The target is a bacterial DNA-binding transcriptional regulator of the FrmR family.

Target sequence: MSDPATDNQPATPPDQEAHRHTSHPEVVKRLRRAEGHLRKIASMIEDGRPCVDVAQQLAAVEAAVHNAKQVFIRDHIDHCLDGHLTGGPQGRAVLAEFKDITRYL

Starting nanobody (VHH), numbered sequentially along the chain: QVQLQESGGGLVQAGGSLRLSCAASGRTSDIAAMGWFRKAPGKEREFVAAIIYKLDPIYYADSVKGRFAFSRDNAKNTVYLQMNSLKPEDTAVYYCVALDKRRGSSGGYVVDEYWGQGTQVTVSS

Folding the sequences together gives this model.
């Protein structure tokens, strides 16, 4: 009998250190930079800047967000595999994770 | 839609080496990942090694790191598993798997899995 019927919220949330990823501060920094860049692009449009200039800036932000996604996903895979691999290989769980990640790449 | 053919299994003494191959055919243009799993009698199927093509790093189970080397030949749609320093614990049927990413009916992506028939690896002491 699984515990979903008795699934209450845990009394204590997981420790933040249990979810530590070495690349997360870098990913957040990249996303914060992209956020500021997007605000500047919005101002460029409001100021009537040439469409080619705006398009170039939009392409640059798109690439930056894409690269941040790649770093985040690679770190997630490394973290997930370390958790599965240290407890012994659980092929079904690893395969499910690879399928989930593949969908977003 | 995707067909996988493993080869290279066999009987080898402990400490020996084998090289497994897995050739993919059919609709291979949307294959997003390939890998190896193994199943020993009485055990669950376990992960051995894989690559997700867009990410580039090769991932290994801890039990095979340093002994097994995964590689690919994109021109042949083929992946390989070089198995060195083999141990009796490596005895299993080795399966190749491919993950195919396609557009689903709702407009999102669906990932299908395709498996080969398996190739027996037996490591004697």
């Amino acid at each position: 009998m699984s515990d979903p019927a008795t699934d209450n919220q845990p009394a204590t949330p997981p420790d933040q250190e249990a979810h530590r990823h070495t690349s997360h501060p870098e990913v957040v920094k990249r996303l914060r930079r992209a956020e500021g860049h997007l605000r500047k692009i919005a101002s460029m449009i409001e100021d009537g800047r040439p469409c080619v200039d705006v398009a170039q800036q939009l392409a640059a932000v798109e690439a930056a967000v894409h690269n941040a996604k790649q770093v985040f996903i690679r770190d997630h895979i490394d973290h997930c595999l370390d958790g599965h691999l240290t407890g012994g290989p659980q092929g079904r769980a690893v395969l499910a994770e690879f399928k989930d990640i593949t969908r977003y790449l | 839609q995707v067909q996988l053919q493993e080869s290279g299994g066999g009987l080898v003494q402990a400490g020996g080496s084998l090289r497994l191959s897995c050739a993919a055919s059919g609709r291979t243009s949307d294959i997003a990942a390939m890998g190896w799993f193994r199943k020993a009698p009485g055990k669950e199927r376990e992960f051995v090694a894989a690559i997700i093509y867009k990410l580039d790093p090769i991932y290994y189970a801890d039990s095979v790191k340093g002994r097994f080397a995964f590689s690919r030949d994109n021109a042949k749609n083929t992946v390989y598993l070089q198995m060195n320093s083999l141990k009796p614990e490596d005895t299993a049927v080795y399966y190749c798997v491919a993950l195919d990413k396609r557009r689903g009916s709702s407009g999102g992506y669906v990932v299908d899995e395709y498996w080969g028939q398996g190739t027996q690896v037996t490591v004697s002491s």

All structures and binding changes here are computed by a model, not measured.

### Candidate 1: Ala33Val + Ile52Phe

Ala33Val + Ile52Phe is predicted to strengthen binding. In CDR2, Ile52 rests only against target Phe98, whereas Phe52 also reaches target Ile77, Ile101 and Leu105. Position 33 in CDR1 just grazes target Thr102 either way. The ring's wider hydrophobic coverage is a plausible cause, although neither substitution is tested alone. Both enter the parent sequence, the running best, which changes only when a candidate improves on it.

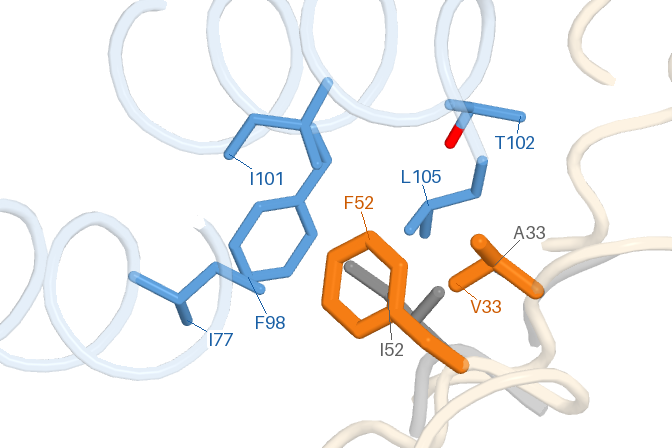
Ile52Phe and Ala33Val, with old side chains in gray and new ones in orange, beside target Ile77, Phe98, Ile101, Thr102 and Leu105 in blue. Here and below, any dashes link polar atoms that lie close in one sampled model; the text goes by what most predictions agree on, which may be fewer bonds.

### Candidate 2: Phe52Leu + Lys54His

With Phe52Leu + Lys54His, predicted affinity decreases. Leu52 keeps target Ile77 and Phe98 but loses Ile101 and Leu105. Nearby in CDR2, Lys54 hydrogen-bonds through its backbone to target Gln70 and also bonds to the target's Leu105 backbone, while His54 makes no lasting contact. Either loss could contribute.

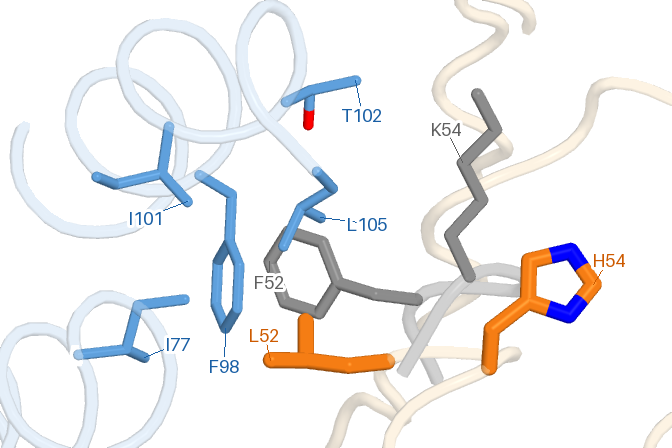
Phe52Leu and Lys54His near target Ile77, Phe98, Ile101 and Leu105.

### Candidate 3: Leu99Glu + Glu113Asn

Leu99Glu + Glu113Asn is computed to be strongly unfavorable. In the parent sequence's CDR3, Leu99 lies against target Leu95, Phe98 and Lys99, and Glu113 forms a salt bridge with that lysine. The model cannot place the variant reliably, so its contacts are unknown. Putting a carboxylate among hydrophobic groups while removing an established ion pair is probably costly.

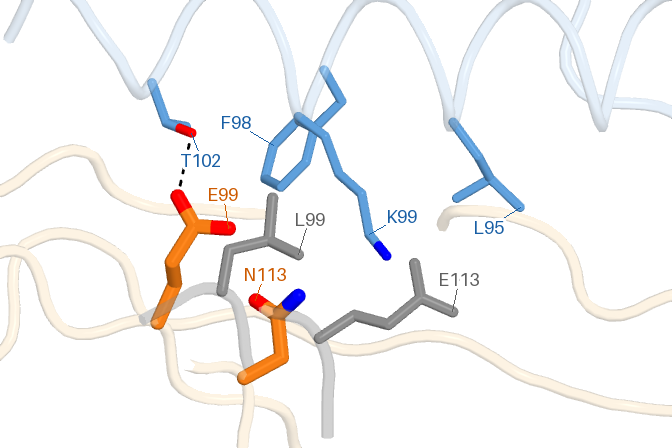
Leu99Glu and Glu113Asn with target Leu95, Phe98 and Lys99.

### Candidate 4: Phe52Trp + Leu55Tyr

Predicted affinity decreases sharply for Phe52Trp + Leu55Tyr. Trp52 gains a hydrogen bond to target Thr102 but gives up Ile101. Leu55 in CDR2 touches target Gln70, Arg74 and Leu105, and Tyr55 misses the arginine. Binder Lys54 and Pro57 also lose contacts, suggesting that the two larger rings unseat the loop.

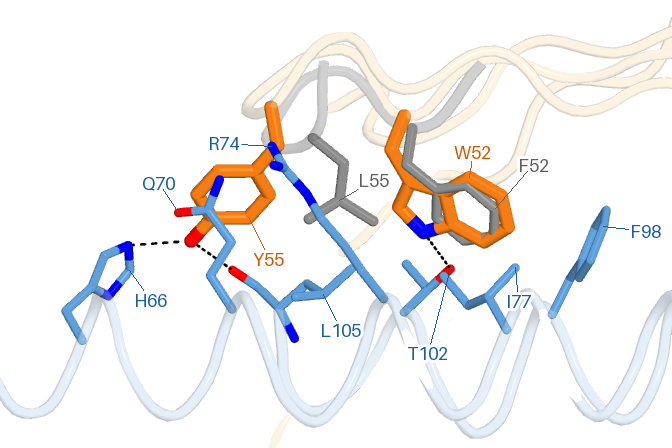
Phe52Trp and Leu55Tyr near target Gln70, Arg74, Phe98 and Thr102, with the old binder overlaid on the new pose.

### Candidate 5: Leu55Ile + Leu99Gly

The predicted effect of Leu55Ile + Leu99Gly is negative. Ile55 retains target Gln70 and Arg74 but no longer reaches Leu105. Gly99 has no side chain to replace leucine's packing against target Leu95, Phe98 and Lys99, and it may also loosen CDR3.

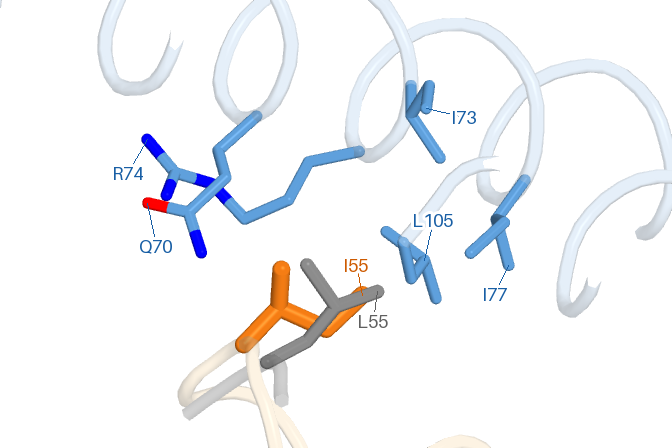
Leu55Ile beside target Gln70, Arg74 and Leu105.

### Candidate 6: Lys101Gln + Val111His

By the model, Lys101Gln + Val111His is less likely to bind. Lys101 in CDR3 hydrogen-bonds to the backbone of target Thr102, Arg103 and Leu105, at a helix end where exposed carbonyls generally suit a positive charge. Gln101 keeps only the first bond. His111 trades valine's packing against target Lys99, Thr102 and Arg103 for a hydrogen bond to Thr102, apparently too little compensation.

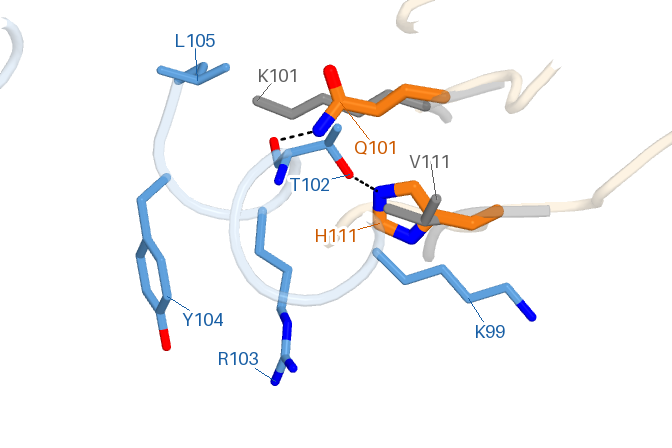
Lys101Gln and Val111His with target Lys99, Thr102, Arg103 and Leu105.

### Candidate 7: Ala32Val + Leu55Gln

Ala32Val + Leu55Gln is predicted to weaken binding. In CDR1, Ala32 only brushes target Thr102, while Val32 settles against it and Leu105. However, Gln55 gives up leucine's contacts with target Arg74 and Leu105 as it hydrogen-bonds to Gln70, and binder Lys54 loses contacts too. The CDR2 losses seem to outweigh the gains.

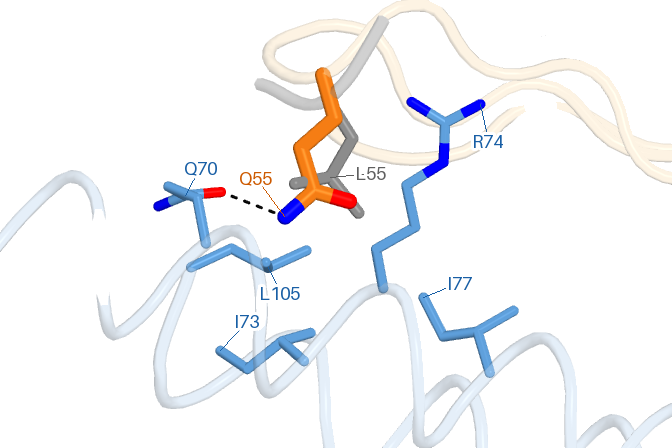
Leu55Gln near target Gln70, Arg74 and Leu105.

### Candidate 8: Leu55Ala + Glu113Tyr

The model finds Leu55Ala + Glu113Tyr far less likely to bind, and it offers no trustworthy arrangement of the complex. Alanine is presumably too short to cover target Gln70, Arg74 and Leu105 as leucine does. Neutral tyrosine also cannot supply the salt bridge to target Lys99.

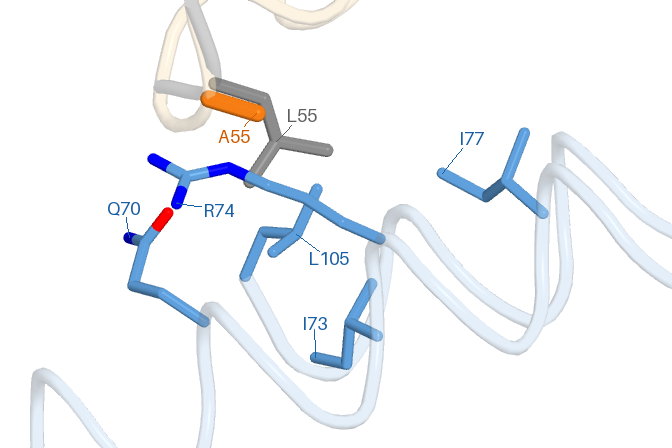
Leu55Ala with target Gln70, Arg74 and Leu105, the variant overlaid on the earlier design's pose.

### Candidate 9: Phe52Tyr + Pro57Gly

Phe52Tyr + Pro57Gly is computed to be unfavorable. Tyr52 preserves phenylalanine's contacts and adds a hydrogen bond to the target's Phe98 backbone. Gly57 in CDR2 loses proline's packing against target Arg74. The cost could lie in that loss, in greater loop flexibility, or in stripping water from the new hydroxyl.

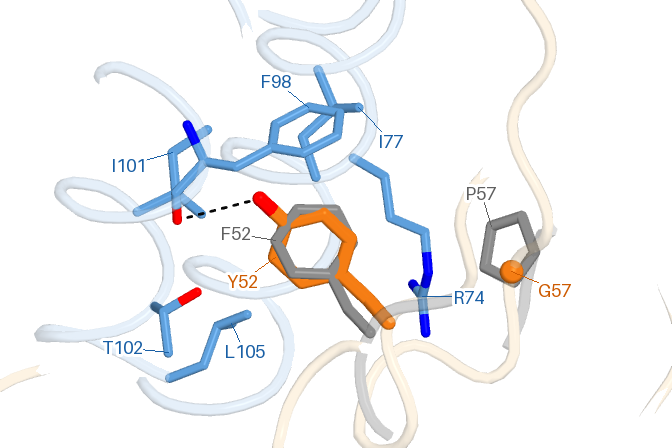
Phe52Tyr and Pro57Gly beside target Arg74, Ile77, Phe98 and Leu105.

### Candidate 10: Phe52Leu + Tyr59Ala

For Phe52Leu + Tyr59Ala, the predicted effect is negative. Leu52 here holds target Phe98 and Leu105 but loses Ile77 and Ile101. Tyr59 in CDR2 covers target Ile77 and Leu81, whereas Ala59 hardly reaches Leu81. Both smaller side chains likely leave this hydrophobic face poorly covered.

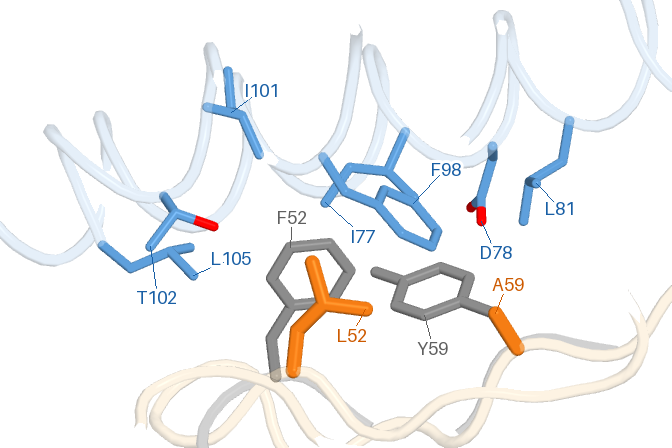
Phe52Leu and Tyr59Ala near target Ile77, Leu81, Phe98 and Ile101.

### Candidate 11: Phe52Pro + Tyr109Ser

Predicted affinity decreases with Phe52Pro + Tyr109Ser. Pro52 merely skims the patch that phenylalanine fills. In CDR3, Ser109 turns tyrosine's marginal contact with target Arg103 into packing and hydrogen bonds, but these apparently cannot make up for the missing ring.

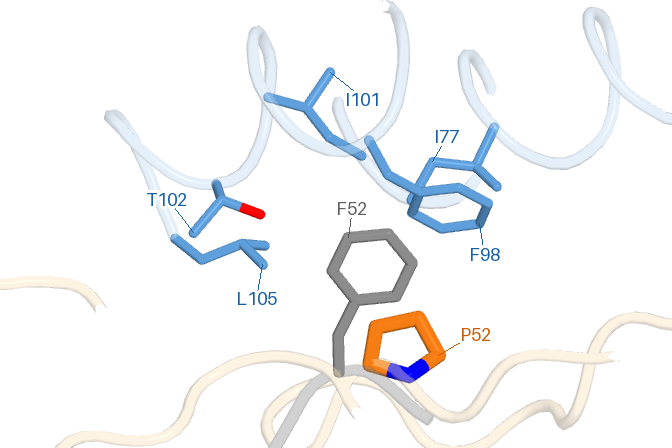
Phe52Pro with target Ile77, Phe98, Ile101 and Leu105.

### Candidate 12: Phe52His + Asp56Phe

Phe52His + Asp56Phe is less likely to bind, according to the model. The more polar His52 hydrogen-bonds to target Thr102 but loses Ile77 and Ile101. In CDR2, Asp56 forms a salt bridge with target Arg74, which Phe56 only grazes. Both the lost packing and the lost charge pair may matter.

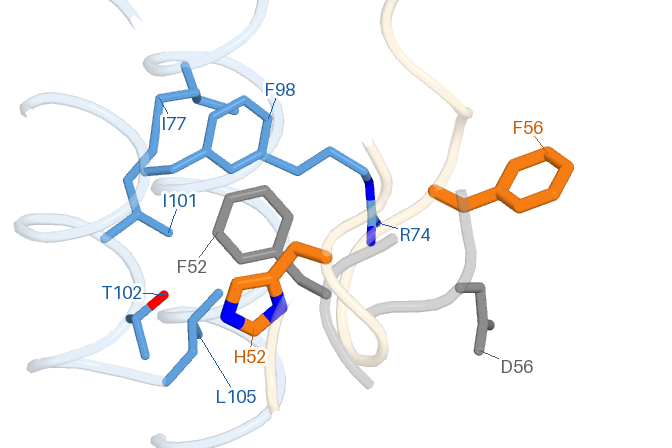
Phe52His and Asp56Phe beside target Arg74, Ile77, Phe98 and Thr102.

### Candidate 13: Asp30Gly + Tyr109Leu

Asp30Gly + Tyr109Leu leaves predicted affinity about the same. Position 30 in CDR1 has no persistent target contact before or after, and Leu109, like tyrosine, scarcely meets target Arg103. Both appear peripheral, and neither substitution is kept.

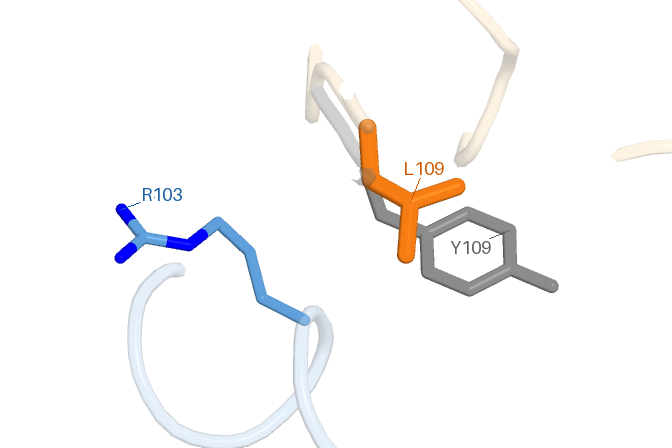
Tyr109Leu next to target Arg103.

### Candidate 14: Lys54Asn + Leu99Val

The combination Lys54Asn + Leu99Val is predicted to weaken binding. Asn54 keeps the backbone hydrogen bond to target Gln70 but lets go of Leu105. Val99 touches target Lys99 and Thr102, losing Leu95 and Phe98, while binder Lys101 loses target Arg103. The shorter side chains probably lack the necessary reach.

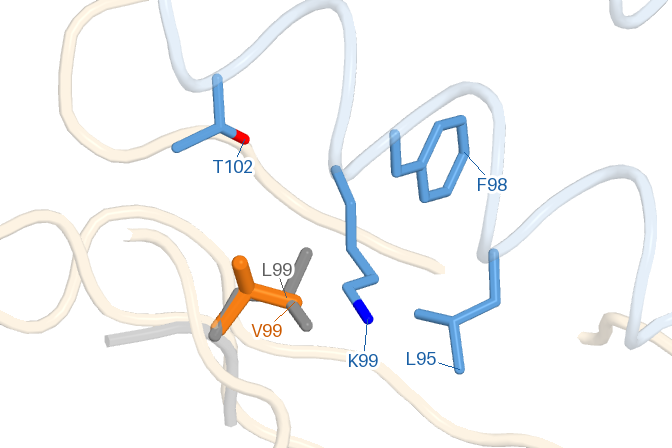
Leu99Val with target Leu95, Phe98, Lys99 and Thr102.

### Candidate 15: Leu55Trp + Lys101Glu

The predicted effect of Leu55Trp + Lys101Glu is strongly negative. No dependable complex emerges, so any explanation rests on the old contacts. Tryptophan may crowd leucine's site between target Gln70, Arg74 and Leu105. Glutamate cannot donate lysine's hydrogen bonds to the target backbone and may be repelled by its oxygens.

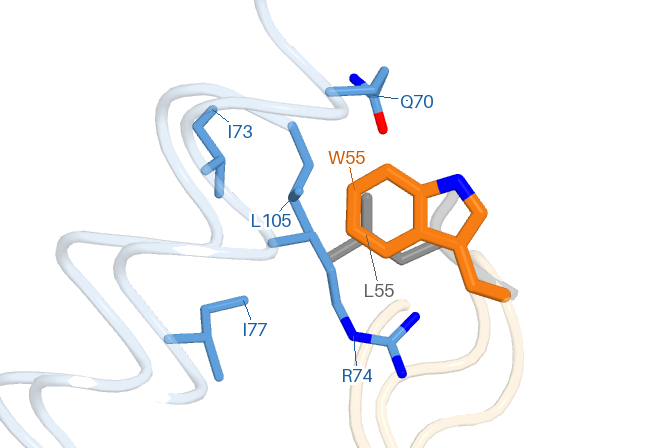
Leu55Trp near target Gln70, Arg74 and Leu105.

### Candidate 16: Leu55Val + Leu99Met

Leu55Val + Leu99Met is computed to be unfavorable. Val55 gains a backbone hydrogen bond to target Arg74 but loses packing against it and Leu105. Met99 keeps leucine's partners, yet the salt bridge from binder Glu113 to target Lys99 disappears. Even conservative substitutions can apparently disturb their neighbors.

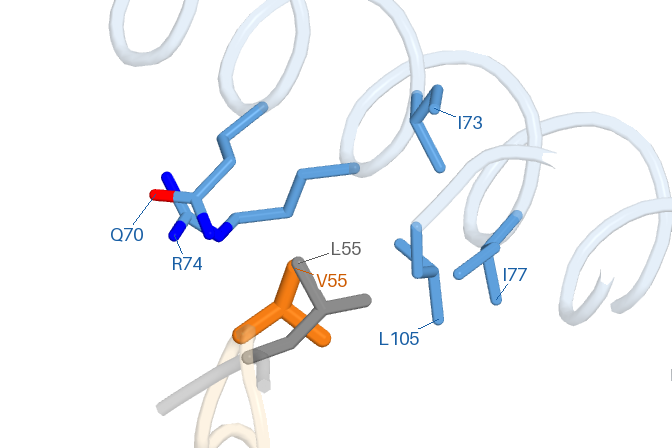
Leu55Val beside target Gln70, Arg74 and Leu105.

### Candidate 17: Pro57Ser + Glu113Asp

With Pro57Ser + Glu113Asp, predicted affinity increases. Ser57 replaces proline's packing against target Arg74 with a hydrogen bond. Asp113 keeps the salt bridge to target Lys99 and adds packing against it and Leu95, although binder Leu99 loses target Leu95. Binder Leu55 also gains a backbone hydrogen bond to target Arg74. A better fit around these basic residues may explain the gain, which cannot be assigned to either substitution alone. Both join the parent sequence.

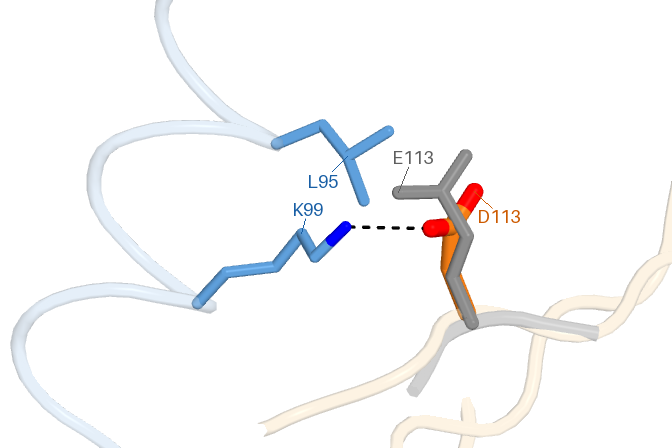
Glu113Asp with target Leu95 and Lys99, the old binder overlaid on the new pose.

### The best design

The best design carries Ala33Val + Ile52Phe + Pro57Ser + Glu113Asp. By the model, it is far more likely to bind than the starting nanobody, with moderate confidence in the predicted interface.

Final sequence: QVQLQESGGGLVQAGGSLRLSCAASGRTSDIAVMGWFRKAPGKEREFVAAIFYKLDSIYYADSVKGRFAFSRDNAKNTVYLQMNSLKPEDTAVYYCVALDKRRGSSGGYVVDDYWGQGTQVTVSS

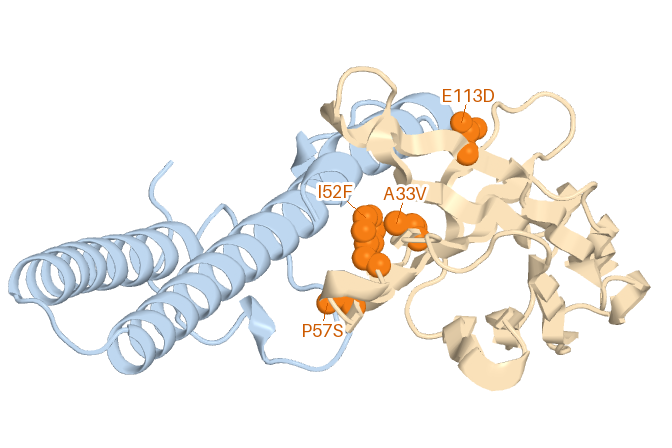
The whole final complex, with the target in pale blue, the binder in pale orange and side chains that differ from the start as orange spheres.

### What this target wants

The predictions favor hydrophobic coverage of target Ile77, Leu81, Leu95, Phe98 and Leu105. On the binder, that means phenylalanine at 52, leucines at 55 and 99, and tyrosine at 59, supported by the unvaried framework residues Phe37, Phe47 and Trp115.

Around that core, they favor binder lysines at 54 and 101 near the target's C-terminal end, with a compact hydrophobic residue at 111. Target Lys99 is best matched by an acid at binder position 113, and target Arg74 by an acid at 56 and a small hydrogen-bonding residue at 57.

They disfavor shrinking the core side chains, making them polar, enlarging 52 and 55, or removing the surrounding charges. New hydrogen bonds do not rescue candidates that lose substantial packing. Because all substitutions come in pairs, each single-position preference remains an inference.